Biochemist: The target is dihydrofolate reductase from Staphylococcus haemolyticus, the enzyme that regenerates tetrahydrofolate. Where does our 83-residue minibinder sit on it?

Target: MWSFLKISLIVAMDKKRVIGKDNDIPWRISSDWEYVKNTTKGHAIILGRKNLQSIGRALPDRRNIILTRDKNFNFKDCEIAHSIEAAFKLCENEEEVFIFGGEQIYVMFLPYVEKMYVTKIHHEFEGDTFFPVVNFDDWKEVSVEKGIKDEKNPYDYYFHIYERIR

Starting binder: MGFLKKLFKKEPESPLDAVRTMRGLKKAALELAKKVPESEQDDFKEEVKEVKNRIISALEKNFPKSPDYEPVLTLLKILLLIR

This is the structural model for those sequences.
């Protein structure tokens, strides 16, 4: 009867908004990766070619939509889009889609995002890719939860959820 | 149910403003649909469709050459589907 697409974003970043270095993530936090997989399971994700290649495979149990200008790009178990509108069209029957990164993908889709899942890592890493600056006057924090710090998660980190106010 | 037409009568000022307006309509429709009696649901859906179509028409009329036109038009059609 009613169908409502929600456009969400999921990202982990450090104190300076670092999200990557040398086409990889500069940290390993097992609980964050599990959180990302569980949060996006059963939903479509939109990601760039470099992010896909860093992960090394399509994530199982969800649609993987790769946004790239490369008209010859193909990857096992992925759907390919060559424009923002093509990526949106692929999501027409989805309840929720997650903007999954990297930097260029976040920049391109951020104007359309209405919910952000942000893991803030309280550490400073060396990095060469960054999450864009956000005007948080447009966003309301609706949840924050401290992650468990242990041997597999050796940093202080927090799972934040933000909803766009308008 | 002229309420939604009144609430959303101002035309969007840009393609991104059209997206913001459609998100507002989506939120209002979600909240009000729970309160509308079953006998009035069809009339309510028609009002939502009319407001949605006004937003799309305003985009098409006022911003057809914007670089944001195609992604915004596609998004406006799918953010809120009424079947």

Structural biologist: It lies along the target's N-terminal strand, around W2 and F4, and covers a neighbouring helical surface bearing I84, F88 and Y112. All structures and outcomes here are computed rather than measured, with each substitution judged by how a prediction model scores the interface.

Biochemist: How does the binder fare with R23→D/K45→M/P71→H?

Structural biologist: R23 starts against target E114, K45 against target W2, and P71 against target I84. This candidate ranks far lower than the start. It has no reliably predicted placement, so contacts cannot tell us which substitution is responsible.

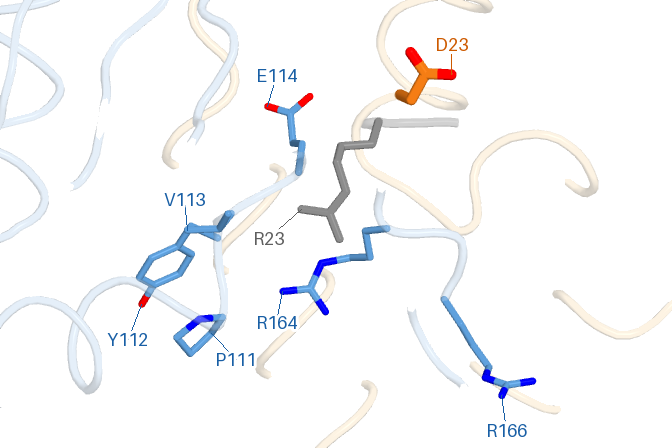
R23→D near target E114 and R164, with the old side chain gray, the new one orange and target residues blue. Here and below, any dashes link polar atoms that lie close in one sampled model; some don't hold up in repeat predictions, and the text doesn't count them.

Biochemist: What about L81→T, in the binder's strand?

Structural biologist: L81 pairs its backbone with target S3 and also rests against it. The substitution is predicted to be beneficial, giving us a new working design. Threonine keeps the pairing, while binder V19 and A29 gain contacts with target Y112 and F4, respectively. Its β-branched side chain may favor the strand conformation.

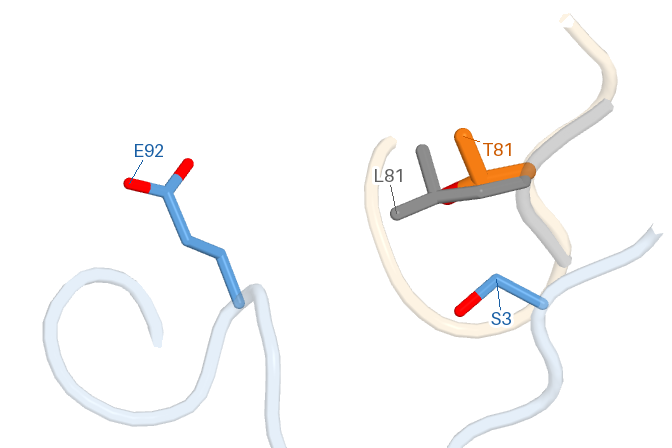
L81→T beside target S3 and E92.

Biochemist: And P71→M, in helix 4?

Structural biologist: Proline touches only target I84. Methionine is far inferior by the score. It also reaches target E85, F88 and Y112, but binder L16 and R23 lose their packing. A long side chain here may wedge helix 2 away from the target.

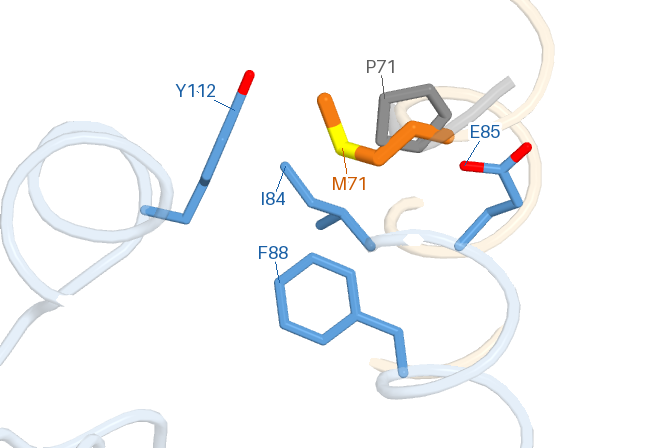
P71→M among target I84, E85, F88 and Y112.

Biochemist: What does T81→K do?

Structural biologist: T81 makes just the backbone pairing with target S3. The change is predicted to be neutral, so threonine stays. Lysine adds hydrogen bonds to target N93 and the E92 backbone, which may do little more than replace bonds to water.

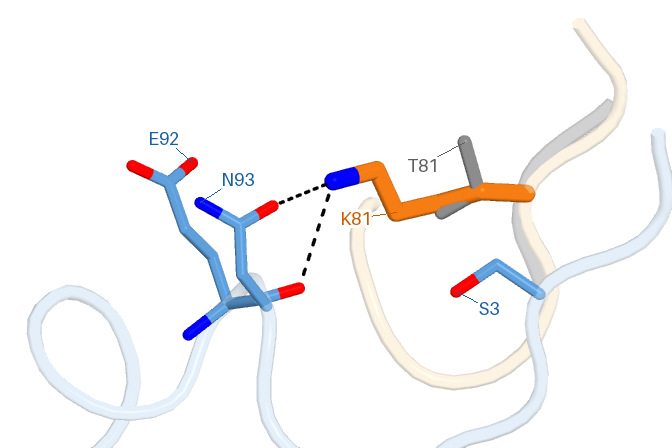
T81→K with target S3, E92 and N93.

Biochemist: Suppose we combine R23→T/K26→R/P71→A?

Structural biologist: In helix 2, R23 touches target E114 but sits near the positive R164. K26 lies on target F4, hydrogen-bonds to the L5 backbone and forms a salt bridge with E114. P71 meets target I84. The candidate ranks slightly higher and becomes the working design.

R26 keeps lysine's interactions, A71 fits against target I84, E85 and F88, and binder R20 now reaches target R164 and the P111 backbone. Less repulsion at position 23 or alanine's compact fit could help, but neither is isolated.

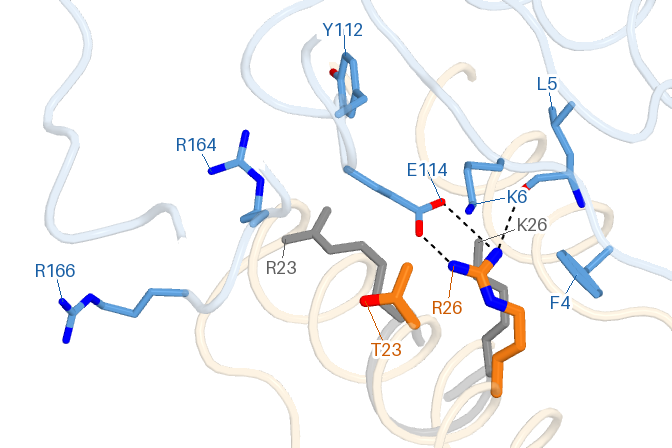
K26→R and R23→T near target F4, L5, E114 and R164.

Biochemist: What if R26→K restores the lysine alone?

Structural biologist: R26 engages target F4, L5 and E114. The ranking hardly moves, and arginine is retained. Lysine makes the same contacts, suggesting that either long, positive side chain can lie across the aromatic ring and reach the glutamate.

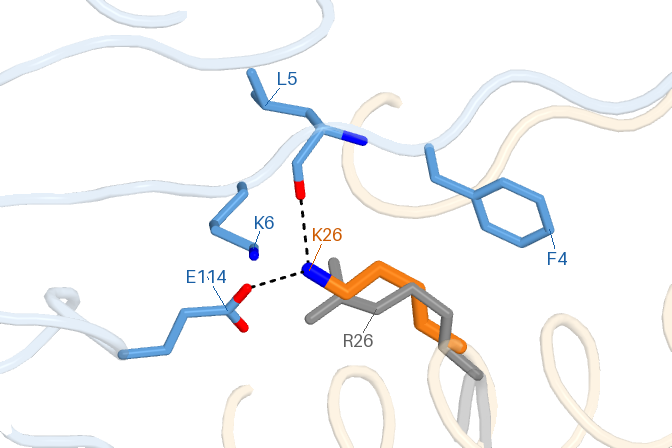
R26→K beside target F4, L5 and E114.

Biochemist: How about L30→E/T81→K/I82→V?

Structural biologist: L30, in helix 2, covers target W2 and F4, while T81 pairs with target S3 and I82 touches W2. The combination is predicted to be deleterious. K81 reaches target E92 and N93, but E30 keeps only F4, V82 merely grazes W2, and binder A29 and V48 lose W2 too. Uncovering that tryptophan is a plausible cost.

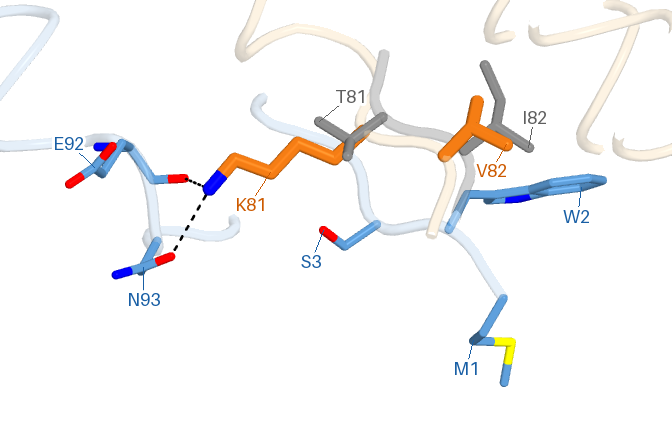
T81→K and I82→V near target W2, S3, E92 and N93.

Biochemist: And E46→K/T81→K/I82→V?

Structural biologist: E46, in helix 3, has no consistent partner, and the strand residues meet target S3 and W2 as before. This candidate ranks level with the working design, which stands. K46 also finds no partner, and V82 stays on W2. That hints that E30 contributes to the previous loss, at least in that combination.

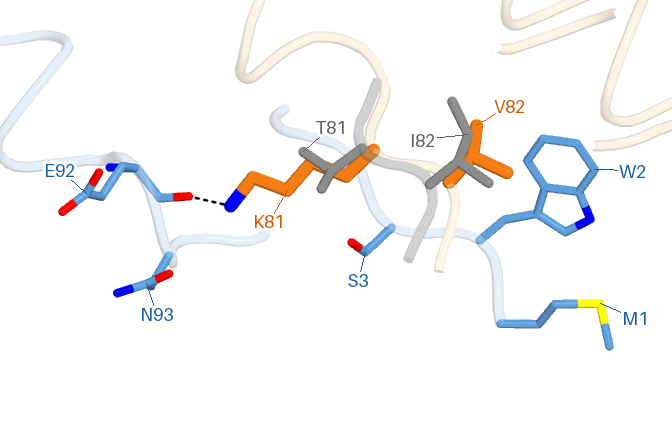
T81→K and I82→V alongside target M1, W2, S3 and E92.

Biochemist: What happens with L79→Q/I82→V/R83→D?

Structural biologist: L79, ending helix 4, only brushes target S3, F4, L5 and E114. I82 rests on target W2, and R83 pairs with the backbone of target M1. The set is predicted to be neutral and is not kept. Q79 bonds backbone to backbone with target L5, V82 holds W2, and D83 keeps the M1 pairing. Reliance on main-chain bonds may explain why even a charge reversal is tolerated.

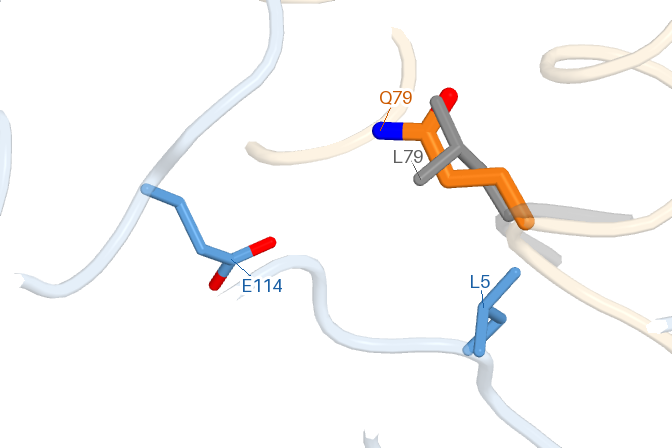
L79→Q near target L5 and E114.

Biochemist: Back in helix 2, what of R20→F/T23→R/R26→K?

Structural biologist: R20 lies against target R164 and hydrogen-bonds to the backbones of P111 and R166. T23 skims target E114, the salt-bridge partner of R26. By the score, this candidate is inferior. F20 still touches R164 but cannot make those hydrogen bonds, R23 brings positive charge near R164, and binder L16 loses target Y112. Since R26→K alone is neutral, the cost probably lies at position 20, 23 or both.

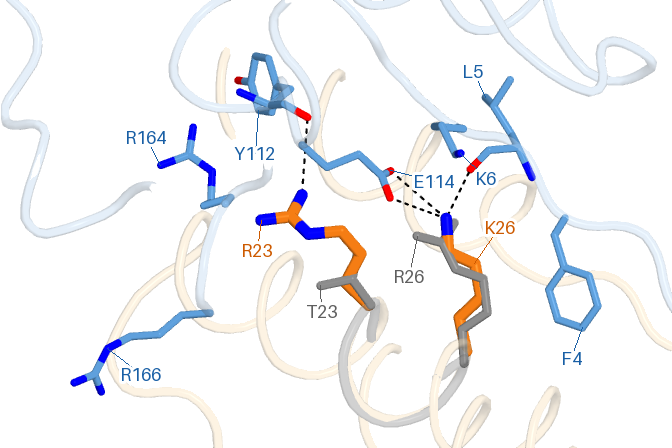
R26→K and T23→R with target F4, Y112, E114 and R164.

Biochemist: What does I82→V do by itself?

Structural biologist: Isoleucine sits against target W2. Valine ranks about the same, so I82 remains. The contact persists, suggesting that the smaller branched side chain is enough.

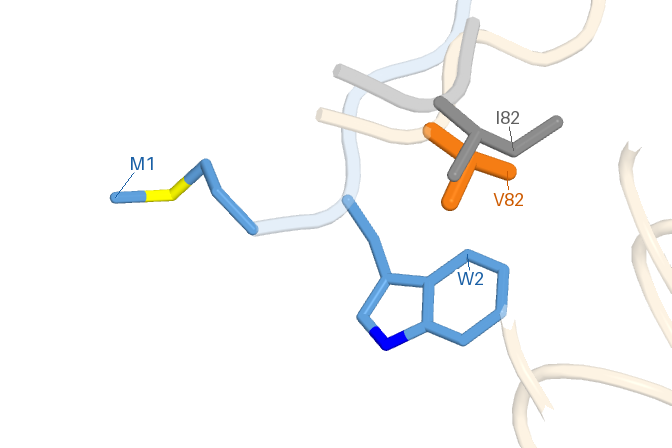
I82→V beside target M1 and W2.

Biochemist: And L80→I/T81→K/I82→V, all along the strand?

Structural biologist: L80 and I82 both touch target W2, with T81 between them pairing with target S3. The prediction is neutral, leaving the working design unchanged. I80 and V82 keep W2, and K81 adds its bonds to target E92 and N93. The strand seems to accept similar aliphatic residues on the side facing the tryptophan.

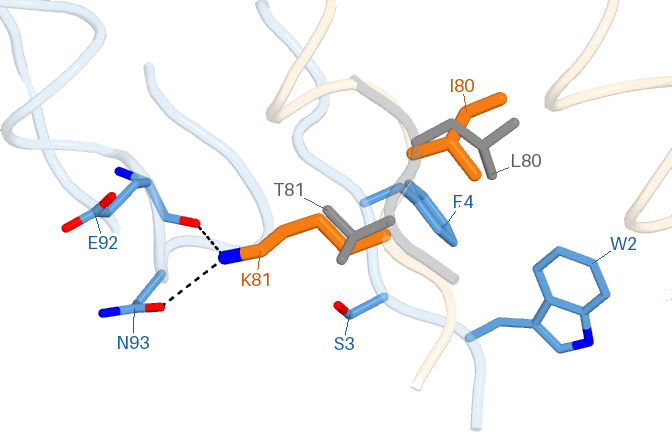
T81→K and L80→I near target W2, S3, F4 and N93.

Biochemist: Where does R20→E/L30→M/I78→L land?

Structural biologist: R20 bonds to the target backbone at P111 and R166, L30 covers target W2 and F4, and I78 meets target L5, F88 and E92. It ranks lower than the working design. M30 and L78 preserve their contacts, whereas E20 trades the backbone bonds for a salt bridge to R166. That trade may be unfavorable, though subtler packing changes could also matter.

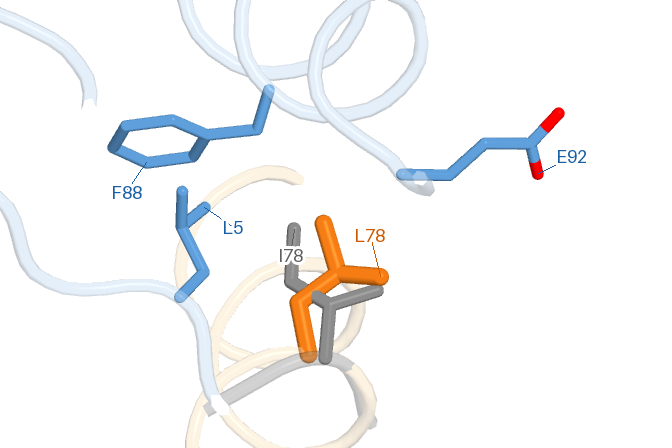
I78→L among target L5, F88 and E92.

Biochemist: How does L79→F compare?

Structural biologist: Leucine makes only glancing contact with the target's first strand and E114. Phenylalanine is predicted to be strongly deleterious. It gains packing and a backbone bond with target L5, but binder E70 and A71 lose target E85, and binder R20 loses its bond to target R166. The rigid ring may shift helix 4, although the contacts don't fully explain so large a drop.

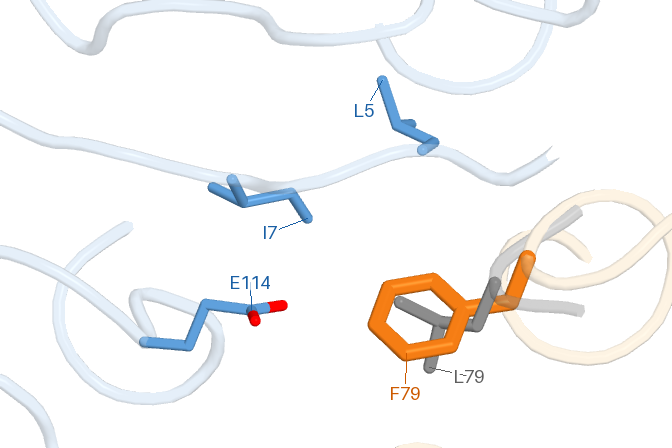
L79→F near target L5, I7 and E114.

Biochemist: And L30→E/L80→V/T81→K?

Structural biologist: L30 touches target W2 and F4, L80 touches W2, and T81 pairs with target S3. The candidate is slightly superior by the score, and all three substitutions are carried forward. E30 again keeps only F4, but V80 and binder A29 now each contact both aromatic rings, and K81 bonds to target E92 and N93. Glutamate may be tolerable when its neighbours keep W2 covered, though no single substitution can take the credit.

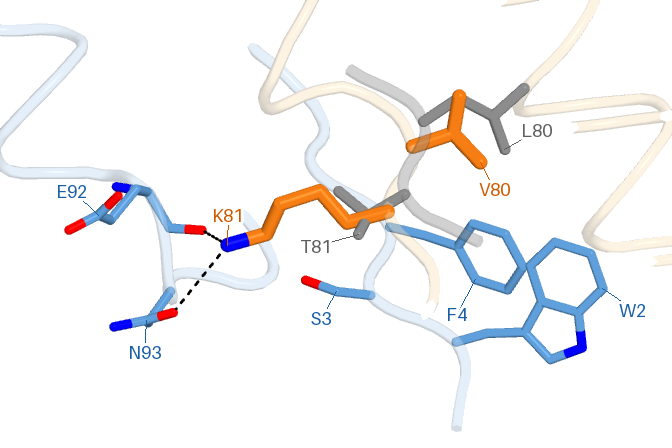
T81→K and L80→V with target W2, F4, E92 and N93.

Biochemist: Which design is best overall?

Structural biologist: That one, which ranks far higher than the start and has a confidently predicted interface. Relative to the start, it carries R23→T/K26→R/L30→E/P71→A/L80→V/L81→K.

Final binder: MGFLKKLFKKEPESPLDAVRTMTGLRKAAEELAKKVPESEQDDFKEEVKEVKNRIISALEKNFPKSPDYEAVLTLLKILVKIR

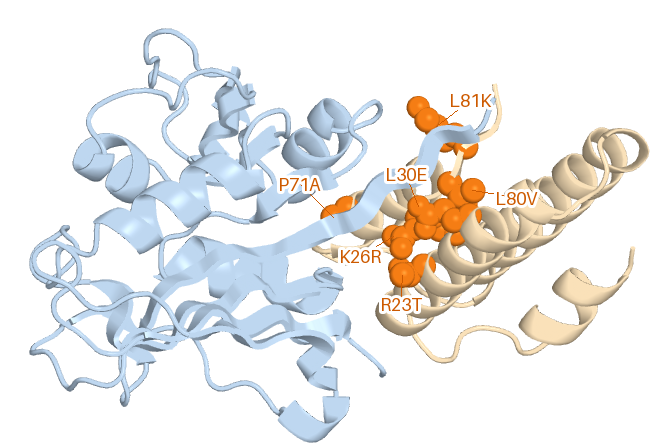
The final complex, with the target pale blue, the binder pale orange and side chains that differ from the start as orange spheres.

Biochemist: So what does this target want from a binder?

Structural biologist: The predictions favor a largely nonpolar cover over target W2 and F4, with binder A29, A33, F44, V48, V80 and I82 surrounding the tryptophan. Binder positions 79, 81 and 83 pair with the target's backbone, and threonine or lysine suits 81. Position 26 does equally well with arginine or lysine, bridging to target E114. Binder L16, L75 and I78 supply aliphatic packing around target Y112 and F88, although 16 and 75 are never varied.

On the weaker evidence of combined substitutions, the predictions also favor alanine at 71, a small uncharged residue at 23, and arginine at 20 to bond with the target's backbone. They argue against leaving target W2 exposed and, most clearly, against methionine at 71 or phenylalanine at 79, where added bulk gains local contacts while others are lost across the interface.